An antibody Fv against an NHLP-related RiPP peptide

Target, an NHLP-related RiPP peptide from Xanthomonadales: MPTNSNLEALFDKLANDDGFRSRLEANPAAALGELGIEVPAAMKNETVNLPSKEAVQAKRAQWLAQAHDAPHAMMIFFCLK

Starting antibody Fv: VH: QVQLVQSGAEVKKPGSSVKVSCKASGGIFGKNAISWVRQAPGQGLEWMGWIVAIYGLFNYAQKFQGRVIITADESSNTAYMELNSLKSEDTAVYYCAKLPLWDENAPRPTRVAAFDIWGQGTMVTVSS VL: DIVLTQTPLSLPVSLGDQASISCRSSQSLEDLFFDNLLHWYLQKPGQSPKLLIYKASNRASGVPDRFSGSGSGTDFTLKISRVEAEDLGVYFCSQGVNLASMTFGAGTKLELK

Co-folded model of the target and the binder:
Amino acid sequence: MPTNSNLEALFDKLANDDGFRSRLEANPAAALGELGIEVPAAMKNETVNLPSKEAVQAKRAQWLAQAHDAPHAMMIFFCLK
Amino acid sequence: QVQLVQSGAEVKKPGSSVKVSCKASGGIFGKNAISWVRQAPGQGLEWMGWIVAIYGLFNYAQKFQGRVIITADESSNTAYMELNSLKSEDTAVYYCAKLPLWDENAPRPTRVAAFDIWGQGTMVTVSS
Amino acid sequence: DIVLTQTPLSLPVSLGDQASISCRSSQSLEDLFFDNLLHWYLQKPGQSPKLLIYKASNRASGVPDRFSGSGSGTDFTLKISRVEAEDLGVYFCSQGVNLASMTFGAGTKLELK
Repeated sequence: MPTNSNLEALFDKLANDDGFRSRLEANPAAALGELGIEVPAAMKNETVNLPSKEAVQAKRAQWLAQAHDAPHAMMIFFCLK
Repeated sequence: QVQLVQSGAEVKKPGSSVKVSCKASGGIFGKNAISWVRQAPGQGLEWMGWIVAIYGLFNYAQKFQGRVIITADESSNTAYMELNSLKSEDTAVYYCAKLPLWDENAPRPTRVAAFDIWGQGTMVTVSS
Repeated sequence: DIVLTQTPLSLPVSLGDQASISCRSSQSLEDLFFDNLLHWYLQKPGQSPKLLIYKASNRASGVPDRFSGSGSGTDFTLKISRVEAEDLGVYFCSQGVNLASMTFGAGTKLELK
């Protein structure tokens, strides 16, 4: 279950880290696992559309204020493909 | 084209439980959430929770945590809502509704999270 | 929780009038993909709610073009250019931003004078 610090790390990497963004697009489960965020087994082969770095930067505070319900992080934050 | 068909009306005693079913007709749930929303007589809409059947992901409104159980059977395209320890204030029409979280077919990433198709509603009356 | 405040709660009209309904949110409803996740529903007497407008301004399939939605951020409006008898009922807004605590406005009853 993601904590507030795990979600902050996710947002910071989505905002700034092209390498992480590429790894996340290639394998969401493994990339989220780098941050201690578990993905349900049934979603392990799903791929995601990421918000832009600009959107993440612009919305960070709003998102972090709402993102206290960690079990659904992928469903809340991404569009699945 | 897709319809959500719910089980029939129920009359219950306080302290008992009710389980309402919601079956998709003319389609499947897919990756959509199925949500439960209730409406007490003359009142507004109150969200209870949702489930995404193929992922086993669910979320309950805090007010119903500990009393509601939302489940689904993907193979039969049926979702269920069970509400325990019924009280008279639980008298309401209970709706299921399809809740697409994003649009898989949009030319750009697009979230939705609108209740796009609703069941006909199931009246649950709780009285002594 | 995101609170949605609808005004007015009751809107008496004559057929053919223009009607305007407000939904104001305690928090911005613009998401990470810059969509405004505010949706409108009509519940006619004795019926289930039906989606009218999604993402602030998009009409659902089969909804007449006399219905229009507008707004962004925290302030949203539903307009009906010429009210018809089939438009009477209760209008609700909902938000799609907080999926852990989904909320509705209290409703606006559109009724004949």

Binder residues carry the prefix H: (heavy chain) or L: (light chain) and are numbered sequentially along each chain; unprefixed residues belong to the target. All structures and outcomes here are a model's predictions, and none was verified by experiment.

The site combined helical surface with a loop running from E46 to S52. Initially, the heavy chain met A42, M43, E46 and the C-terminal residues, while the light chain's CDR-L1 lay against P51, K59 and W63. Each variant was made from, and compared with, the best design so far, called the reference.

1. The first variant paired H:R111Y with L:L99I. H:R111, in CDR-H3, had only grazed I76, F77 and C79, and L:L99, in CDR-L3, had packed on I76. The variant ranked better and became the reference. H:Y111 packed on I76 and C79 and hydrogen-bonded to the I76 backbone, L:I99 kept the leucine's contact, and L:D31 and L:V97 now reached W63. An aromatic ring probably suited this nonpolar stretch better than a charge, although neither substitution was isolated here.

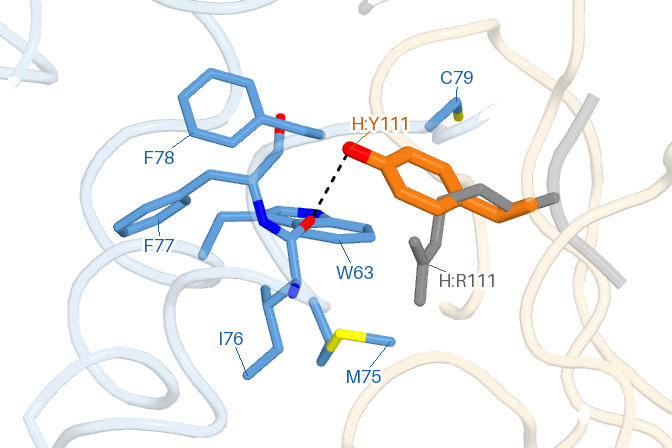
H:R111Y near I76, F77 and C79, with the old side chain in gray, the new in orange and target residues in blue. The close-ups each come from a single predicted structure, whose polar contacts are dashed; the text follows the consensus of the predictions, so the two can differ.

2. L:L32I and L:F33L altered neighbors in CDR-L1. L:L32 had rested on P51, K59 and W63, and L:F33 on N49, L50, P51 and C79. Predicted affinity was far lower. The model could not place the variant reliably, suggesting that this surface needed the leucine's shape, the aromatic ring, or both.

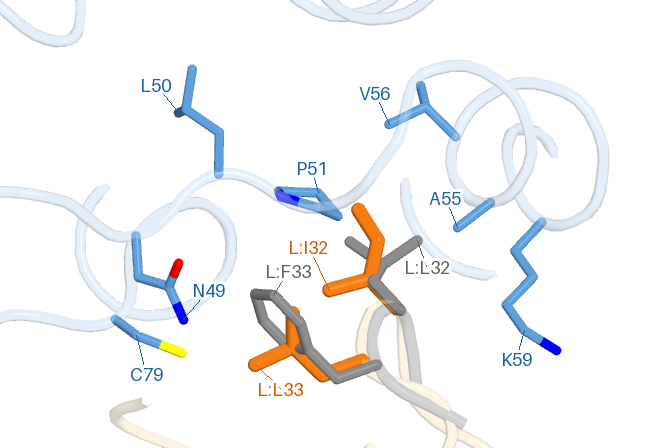
L:L32I and L:F33L, overlaid on the earlier pose, near L50, P51 and K59.

3. H:V52I, H:P100L, H:V112L and L:F34Y came together. H:V52, in CDR-H2, had brushed M75, the two CDR-H3 residues had made no lasting contact, and L:F34 had packed on A55 and K59. The variant scored above the reference and replaced it. L:Y34 kept the same partners, the new heavy-chain residues held no steady contacts, and H:L57 lost M43 and M75. The contacts did not explain the gain.

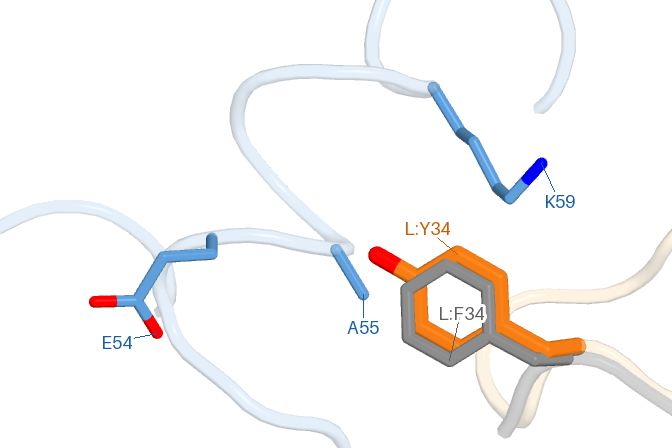
L:F34Y beside E54, A55 and K59.

4. L:I99L restored the original leucine at a position that by now had no stable partner. The ranking was essentially unchanged, and isoleucine stayed. L:L99 skimmed A73 and H:R108 gained a hydrogen bond to N49, but the two isomers appeared interchangeable in this setting.

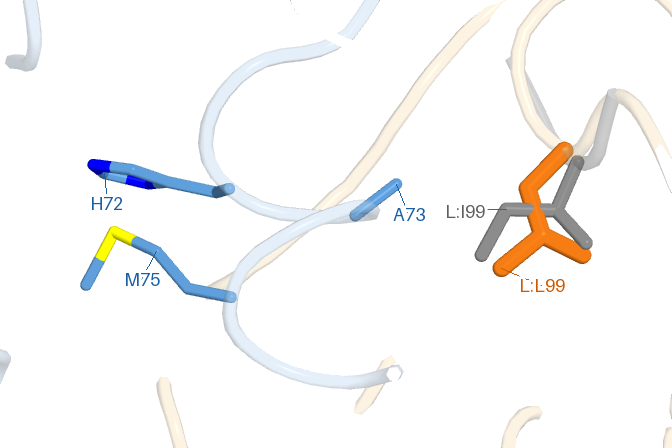
L:I99L near H72, A73 and M75.

5. H:P109D put an acid in CDR-H3, where the proline had packed on K81 and bonded through its backbone to N49. The variant scored level with the reference and was not kept. H:D109 still packed on K81 but lacked the N49 bond, so neither that bond nor the proline ring seemed essential.

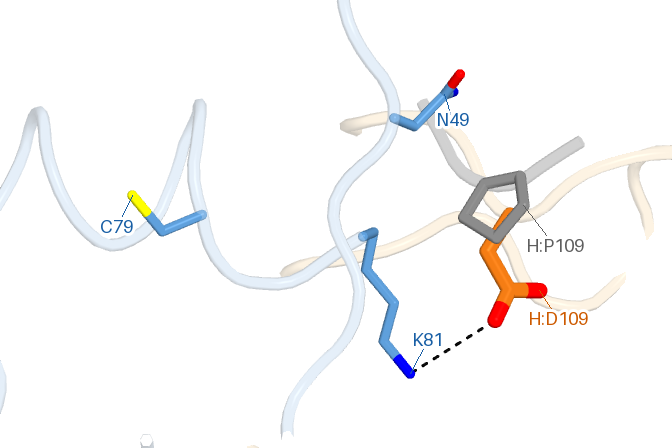
H:P109D near N49, C79 and K81.

6. The next variant combined H:P109Q, H:Y111M, L:D31L and L:I99S. H:P109 had engaged N49 and K81, H:Y111 had lightly touched F77, L:D31 had packed on W63, and L:I99 had lacked a steady partner. The set was predicted to diminish binding sharply, and no dependable pose emerged. Losing the aromatic ring or the CDR-L1 acid may have mattered, but the four effects could not be separated.

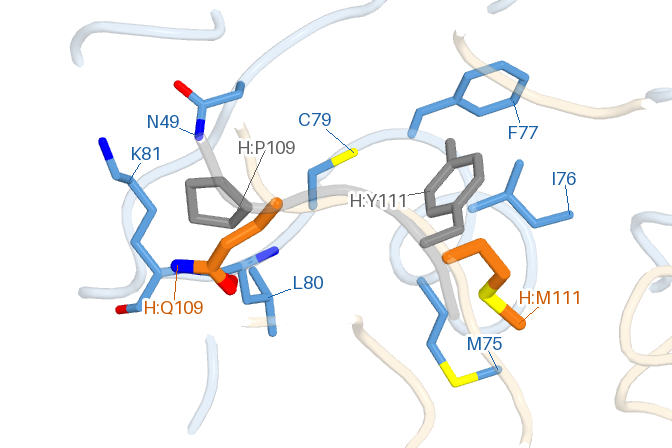
H:P109Q and H:Y111M near N49, F77 and K81.

7. H:Y111R, L:Y34F and L:I99L returned three positions to their starting residues. H:Y111 had grazed F77, L:Y34 had lain on A55 and K59, and L:I99 had held no regular contact. The variant ranked worse. Contacts hardly changed, with H:R111 just reaching W63 and F77. Since L:I99L alone had been neutral, one or both tyrosines were probably what was missed.

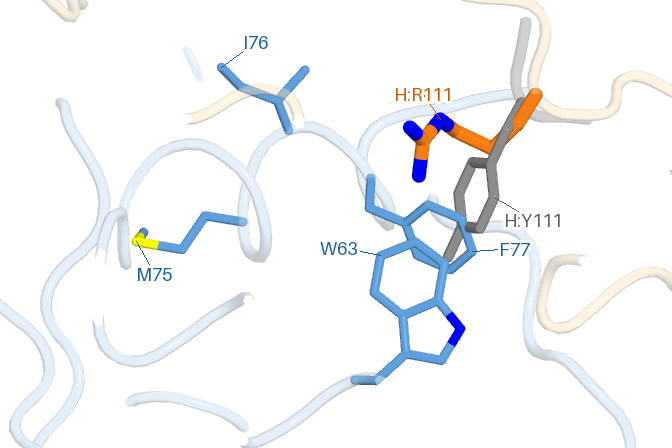
H:Y111R near W63, I76 and F77.

8. H:Y55L replaced a CDR-H2 tyrosine that had packed on A42, M43 and E46 and hydrogen-bonded to E46. By the model, this variant was far less likely to bind, and its position on the target was uncertain. Leucine offers neither a broad ring nor a hydroxyl, and this partly nonpolar, partly acidic patch apparently needed at least one of them.

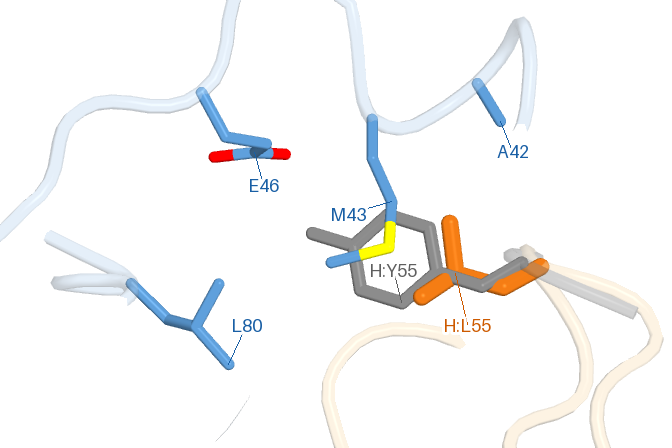
H:Y55L, overlaid on the earlier pose, near A42, M43 and E46.

9. H:I54V, H:Y55V and L:Y34F were introduced together. H:I54 had brushed A42, H:Y55 had covered A42, M43 and E46, and L:Y34 had met A55 and K59. The variant scored far below the reference and had no well-defined pose. Given variant 8, another aliphatic replacement of H:Y55 was the likeliest cause.

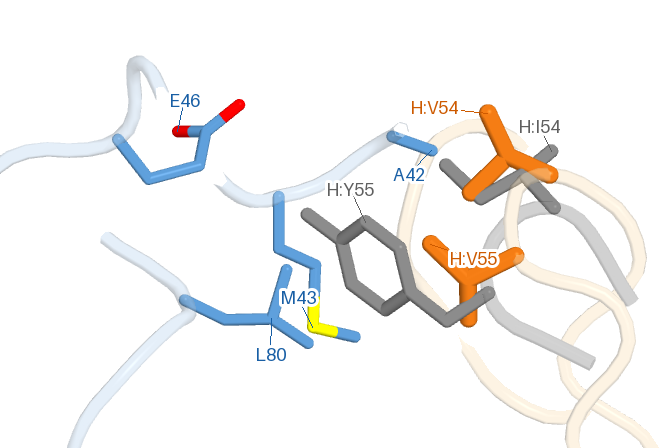
H:Y55V and H:I54V near A42, M43 and E46.

10. H:I54T, H:W102Y and H:A113G each made a heavy-chain residue smaller. H:I54 had grazed A42, H:W102 had packed on I76 and L80, and H:A113 had made no steady contact. Predicted affinity was higher, and all three were carried forward. H:T54 still only grazed A42, while H:Y102 and H:G113 had no lasting partners. CDR-H3 may have settled differently with less bulk, but the new residues' contacts offered no explanation.

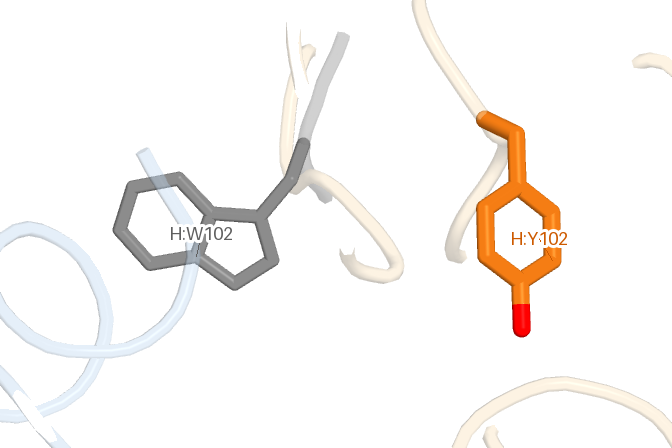
H:W102Y, with the old binder overlaid on the new pose and no target residue near enough to draw.

11. L:D35R reversed the charge of a CDR-L1 residue that had formed a salt bridge with K81. The variant ranked much worse. L:R35 found no steady partner, and packing of H:Y111 on F77 and of L:E30 on K59 also disappeared. Replacing attraction to the terminal lysine with repulsion probably unsettled the surrounding interface.

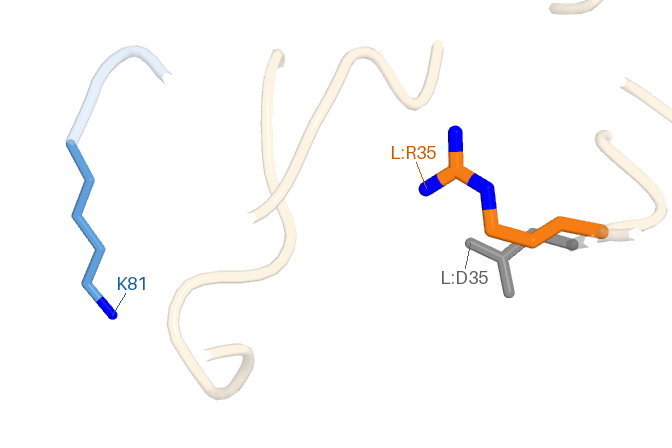
L:D35R and the target's K81.

12. L:F33W enlarged the ring that had packed on N49, L50, P51 and K81. The substitution was predicted to boost binding and entered the reference. L:W33 kept those partners, added F77 and F78, and hydrogen-bonded to the N49 backbone; L:L32 also gained A55, and L:I99 gained F77. The indole seemed to bridge the target's loop and C-terminal helix, while offering an NH donor that phenylalanine lacks.

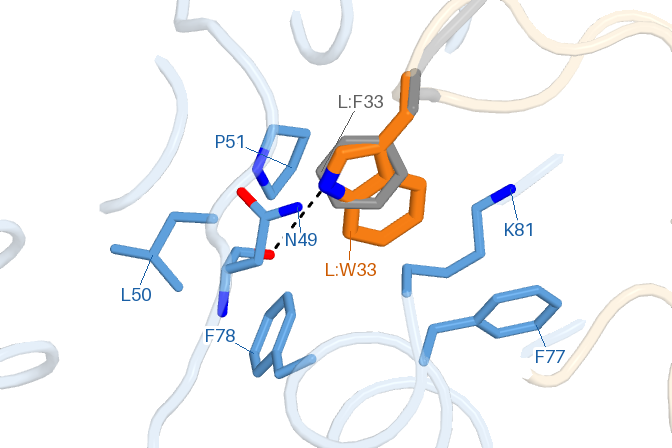
L:F33W among N49, L50, P51, F77 and F78.

13. H:T54R, H:L57Y, H:P109N and L:L32M formed the next variant. H:T54 had skimmed A42 and H:P109 had skimmed L80; H:L57 had packed on P40, H72 and I76, and L:L32 on P51, A55, K59 and W63. Predicted affinity was much lower. H:R54 packed on A42, H:Y57 traded I76 for M1 and M43, H:N109 held no contact, and L:M32 traded A55 for F11 and V56. Meanwhile H:Y55 lost its packing on E46 and L80, and H:L100 lost L80. New contacts, here and elsewhere, apparently failed to compensate for established ones.

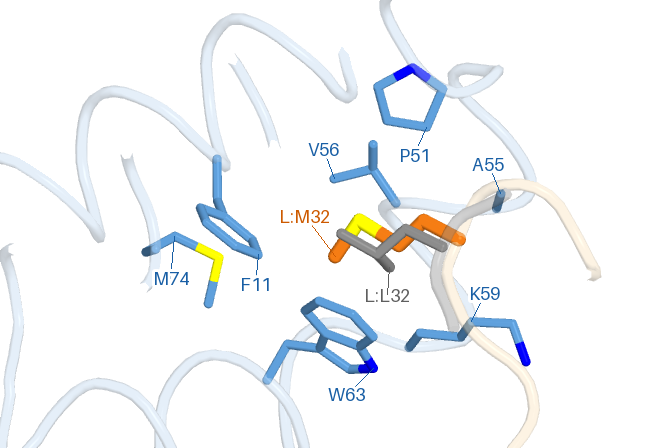
L:L32M near F11, P51, V56, K59 and W63.

14. H:Y111H was paired with L:A100R. H:Y111 had packed on F77 and L80, with a backbone-to-backbone hydrogen bond to L80, and L:A100, in CDR-L3, had sat against D69 and A70. The pair scored far below the reference, leaving the binding mode unresolved. Histidine may have covered the nonpolar patch poorly, or arginine may have been too bulky despite the nearby acid.

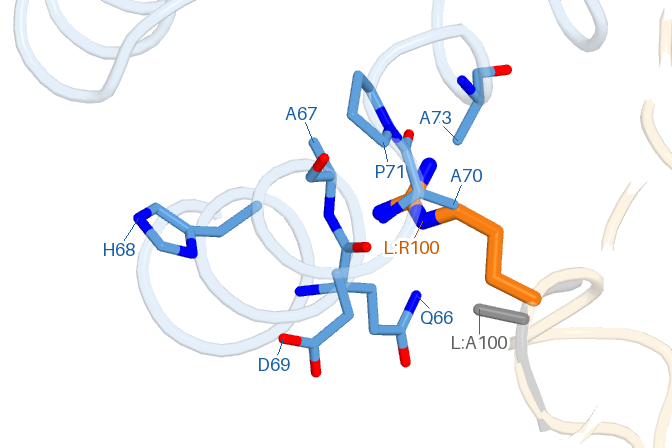
L:A100R, overlaid on the earlier pose, near Q66, D69 and A70.

15. H:R108H and H:T110S in CDR-H3 accompanied L:W33N and L:Y34D. H:R108 had packed on C79 and hydrogen-bonded to the backbone of T47, F78, C79 and K81, while H:T110 had grazed L80. L:W33 had spanned loop and helix, and L:Y34 had packed on A55 and K59 and bonded to the A55 backbone. The model judged binding far less likely and gave no trustworthy pose. Removing two aromatic rings and the arginine's network probably cost too much at once.

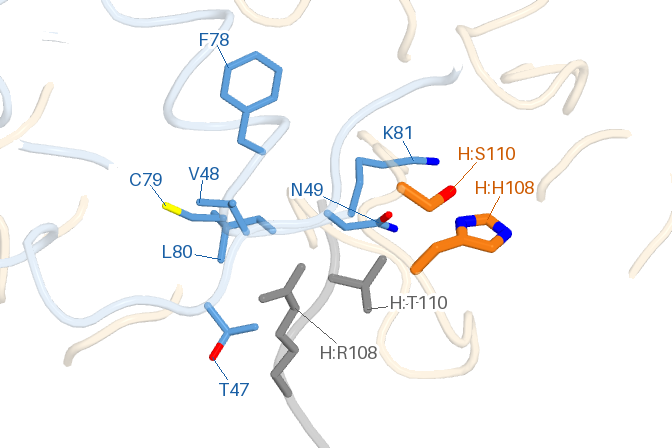
H:R108H and H:T110S, overlaid on the earlier pose, near T47, F78, C79 and K81.

16. H:L57I, H:L100I, L:Y34F and L:N98D largely preserved side-chain size. H:L57 had packed on P40, H72 and I76, H:L100 on L80, and L:N98 on Q66; L:Y34 had bonded to A55. The variant ranked worse, and its pose shifted. H:I57 only brushed M43 and P71, H:I100 lost L80, and L:F34 kept its packing without the hydrogen bond, while L:D98 stayed on Q66. Despite fresh heavy-chain contacts with M75 and C79, H:W50 lost I76 and H:R108 lost its bonds to T47 and F78. Altered branching or the missing hydroxyl may have disturbed the fit.

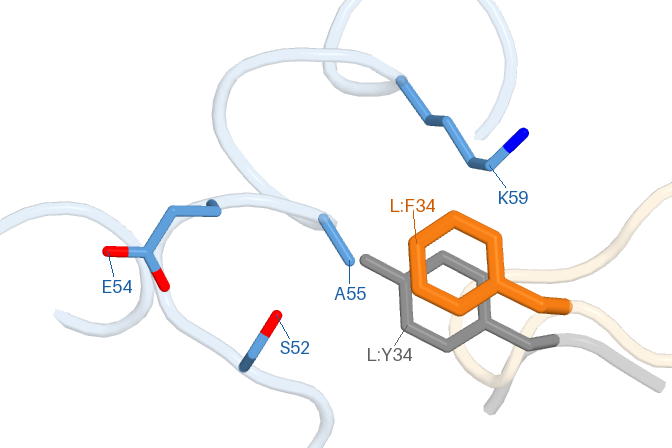
L:Y34F near S52, A55 and K59.

17. H:L57W, H:P109A and L:D31V were combined. H:L57 had lain on P40, H72 and I76, H:P109 had grazed L80, and L:D31 had packed on W63 and formed a salt bridge with K81. Predicted affinity fell steeply, and the model settled on no clear pose. Because H:P109 had tolerated aspartate, crowding by the tryptophan or loss of the salt bridge seemed the likelier cause.

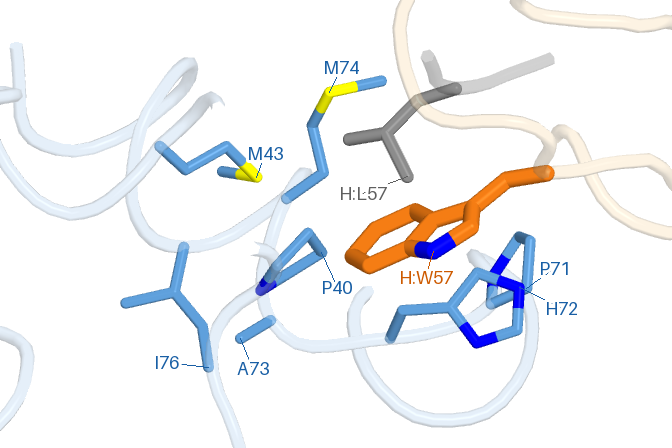
H:L57W near P40, H72 and I76.

18. L:W33V exchanged for valine the indole that had packed on N49, L50, P51, F77, F78 and K81 and bonded to the N49 backbone. The variant scored far below the reference and could not be positioned with confidence. Valine was presumably too short to bridge loop and helix, consistent with the preference for tryptophan over phenylalanine.

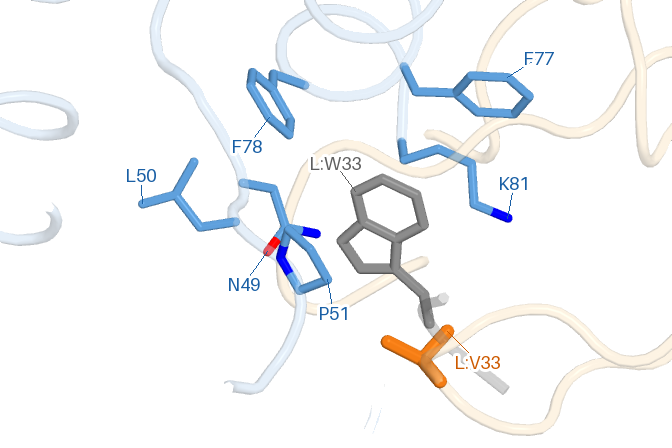
L:W33V, overlaid on the earlier pose, near N49, P51, F77 and F78.

The best design was variant 12, which ranked far better than the start and had a confidently predicted interface. It carried H:V52I, H:I54T, H:P100L, H:W102Y, H:R111Y, H:V112L, H:A113G, L:F33W, L:F34Y and L:L99I.

Final antibody Fv: VH: QVQLVQSGAEVKKPGSSVKVSCKASGGIFGKNAISWVRQAPGQGLEWMGWIIATYGLFNYAQKFQGRVIITADESSNTAYMELNSLKSEDTAVYYCAKLLLYDENAPRPTYLGAFDIWGQGTMVTVSS VL: DIVLTQTPLSLPVSLGDQASISCRSSQSLEDLWYDNLLHWYLQKPGQSPKLLIYKASNRASGVPDRFSGSGSGTDFTLKISRVEAEDLGVYFCSQGVNIASMTFGAGTKLELK

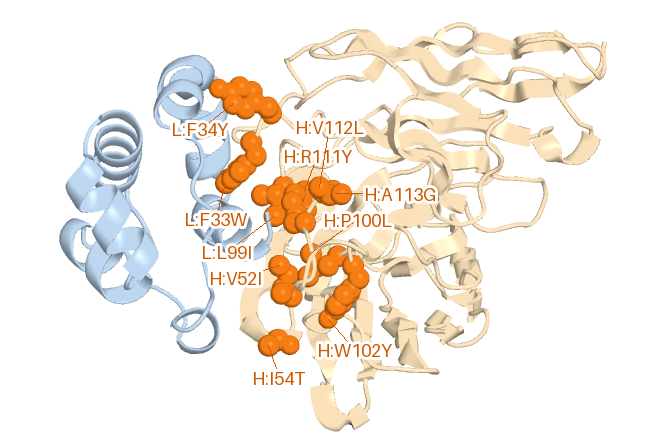
The final complex, with the target in pale blue, the binder in pale orange and side chains differing from the start as orange spheres.

The predictions favored three features most clearly, each tested by a single substitution: tryptophan at L:33 between the N49–P51 loop and F77 and F78, tyrosine at H:55 against A42, M43 and E46, and an acid at L:35 facing K81.

Less direct evidence, from combined substitutions, favored tyrosine at H:111 on F77 and L80 and at L:34 on A55 and K59. It also supported keeping leucines at L:32 and H:57 for nonpolar packing, aspartate at L:31 near K81, arginine at H:108 for backbone hydrogen bonds, and a small residue at L:100. H:109 tolerated aspartate, and L:99 accepted leucine or isoleucine. The changes to avoid, by the model, were aliphatic replacements at L:33 or H:55 and a positive charge at L:35.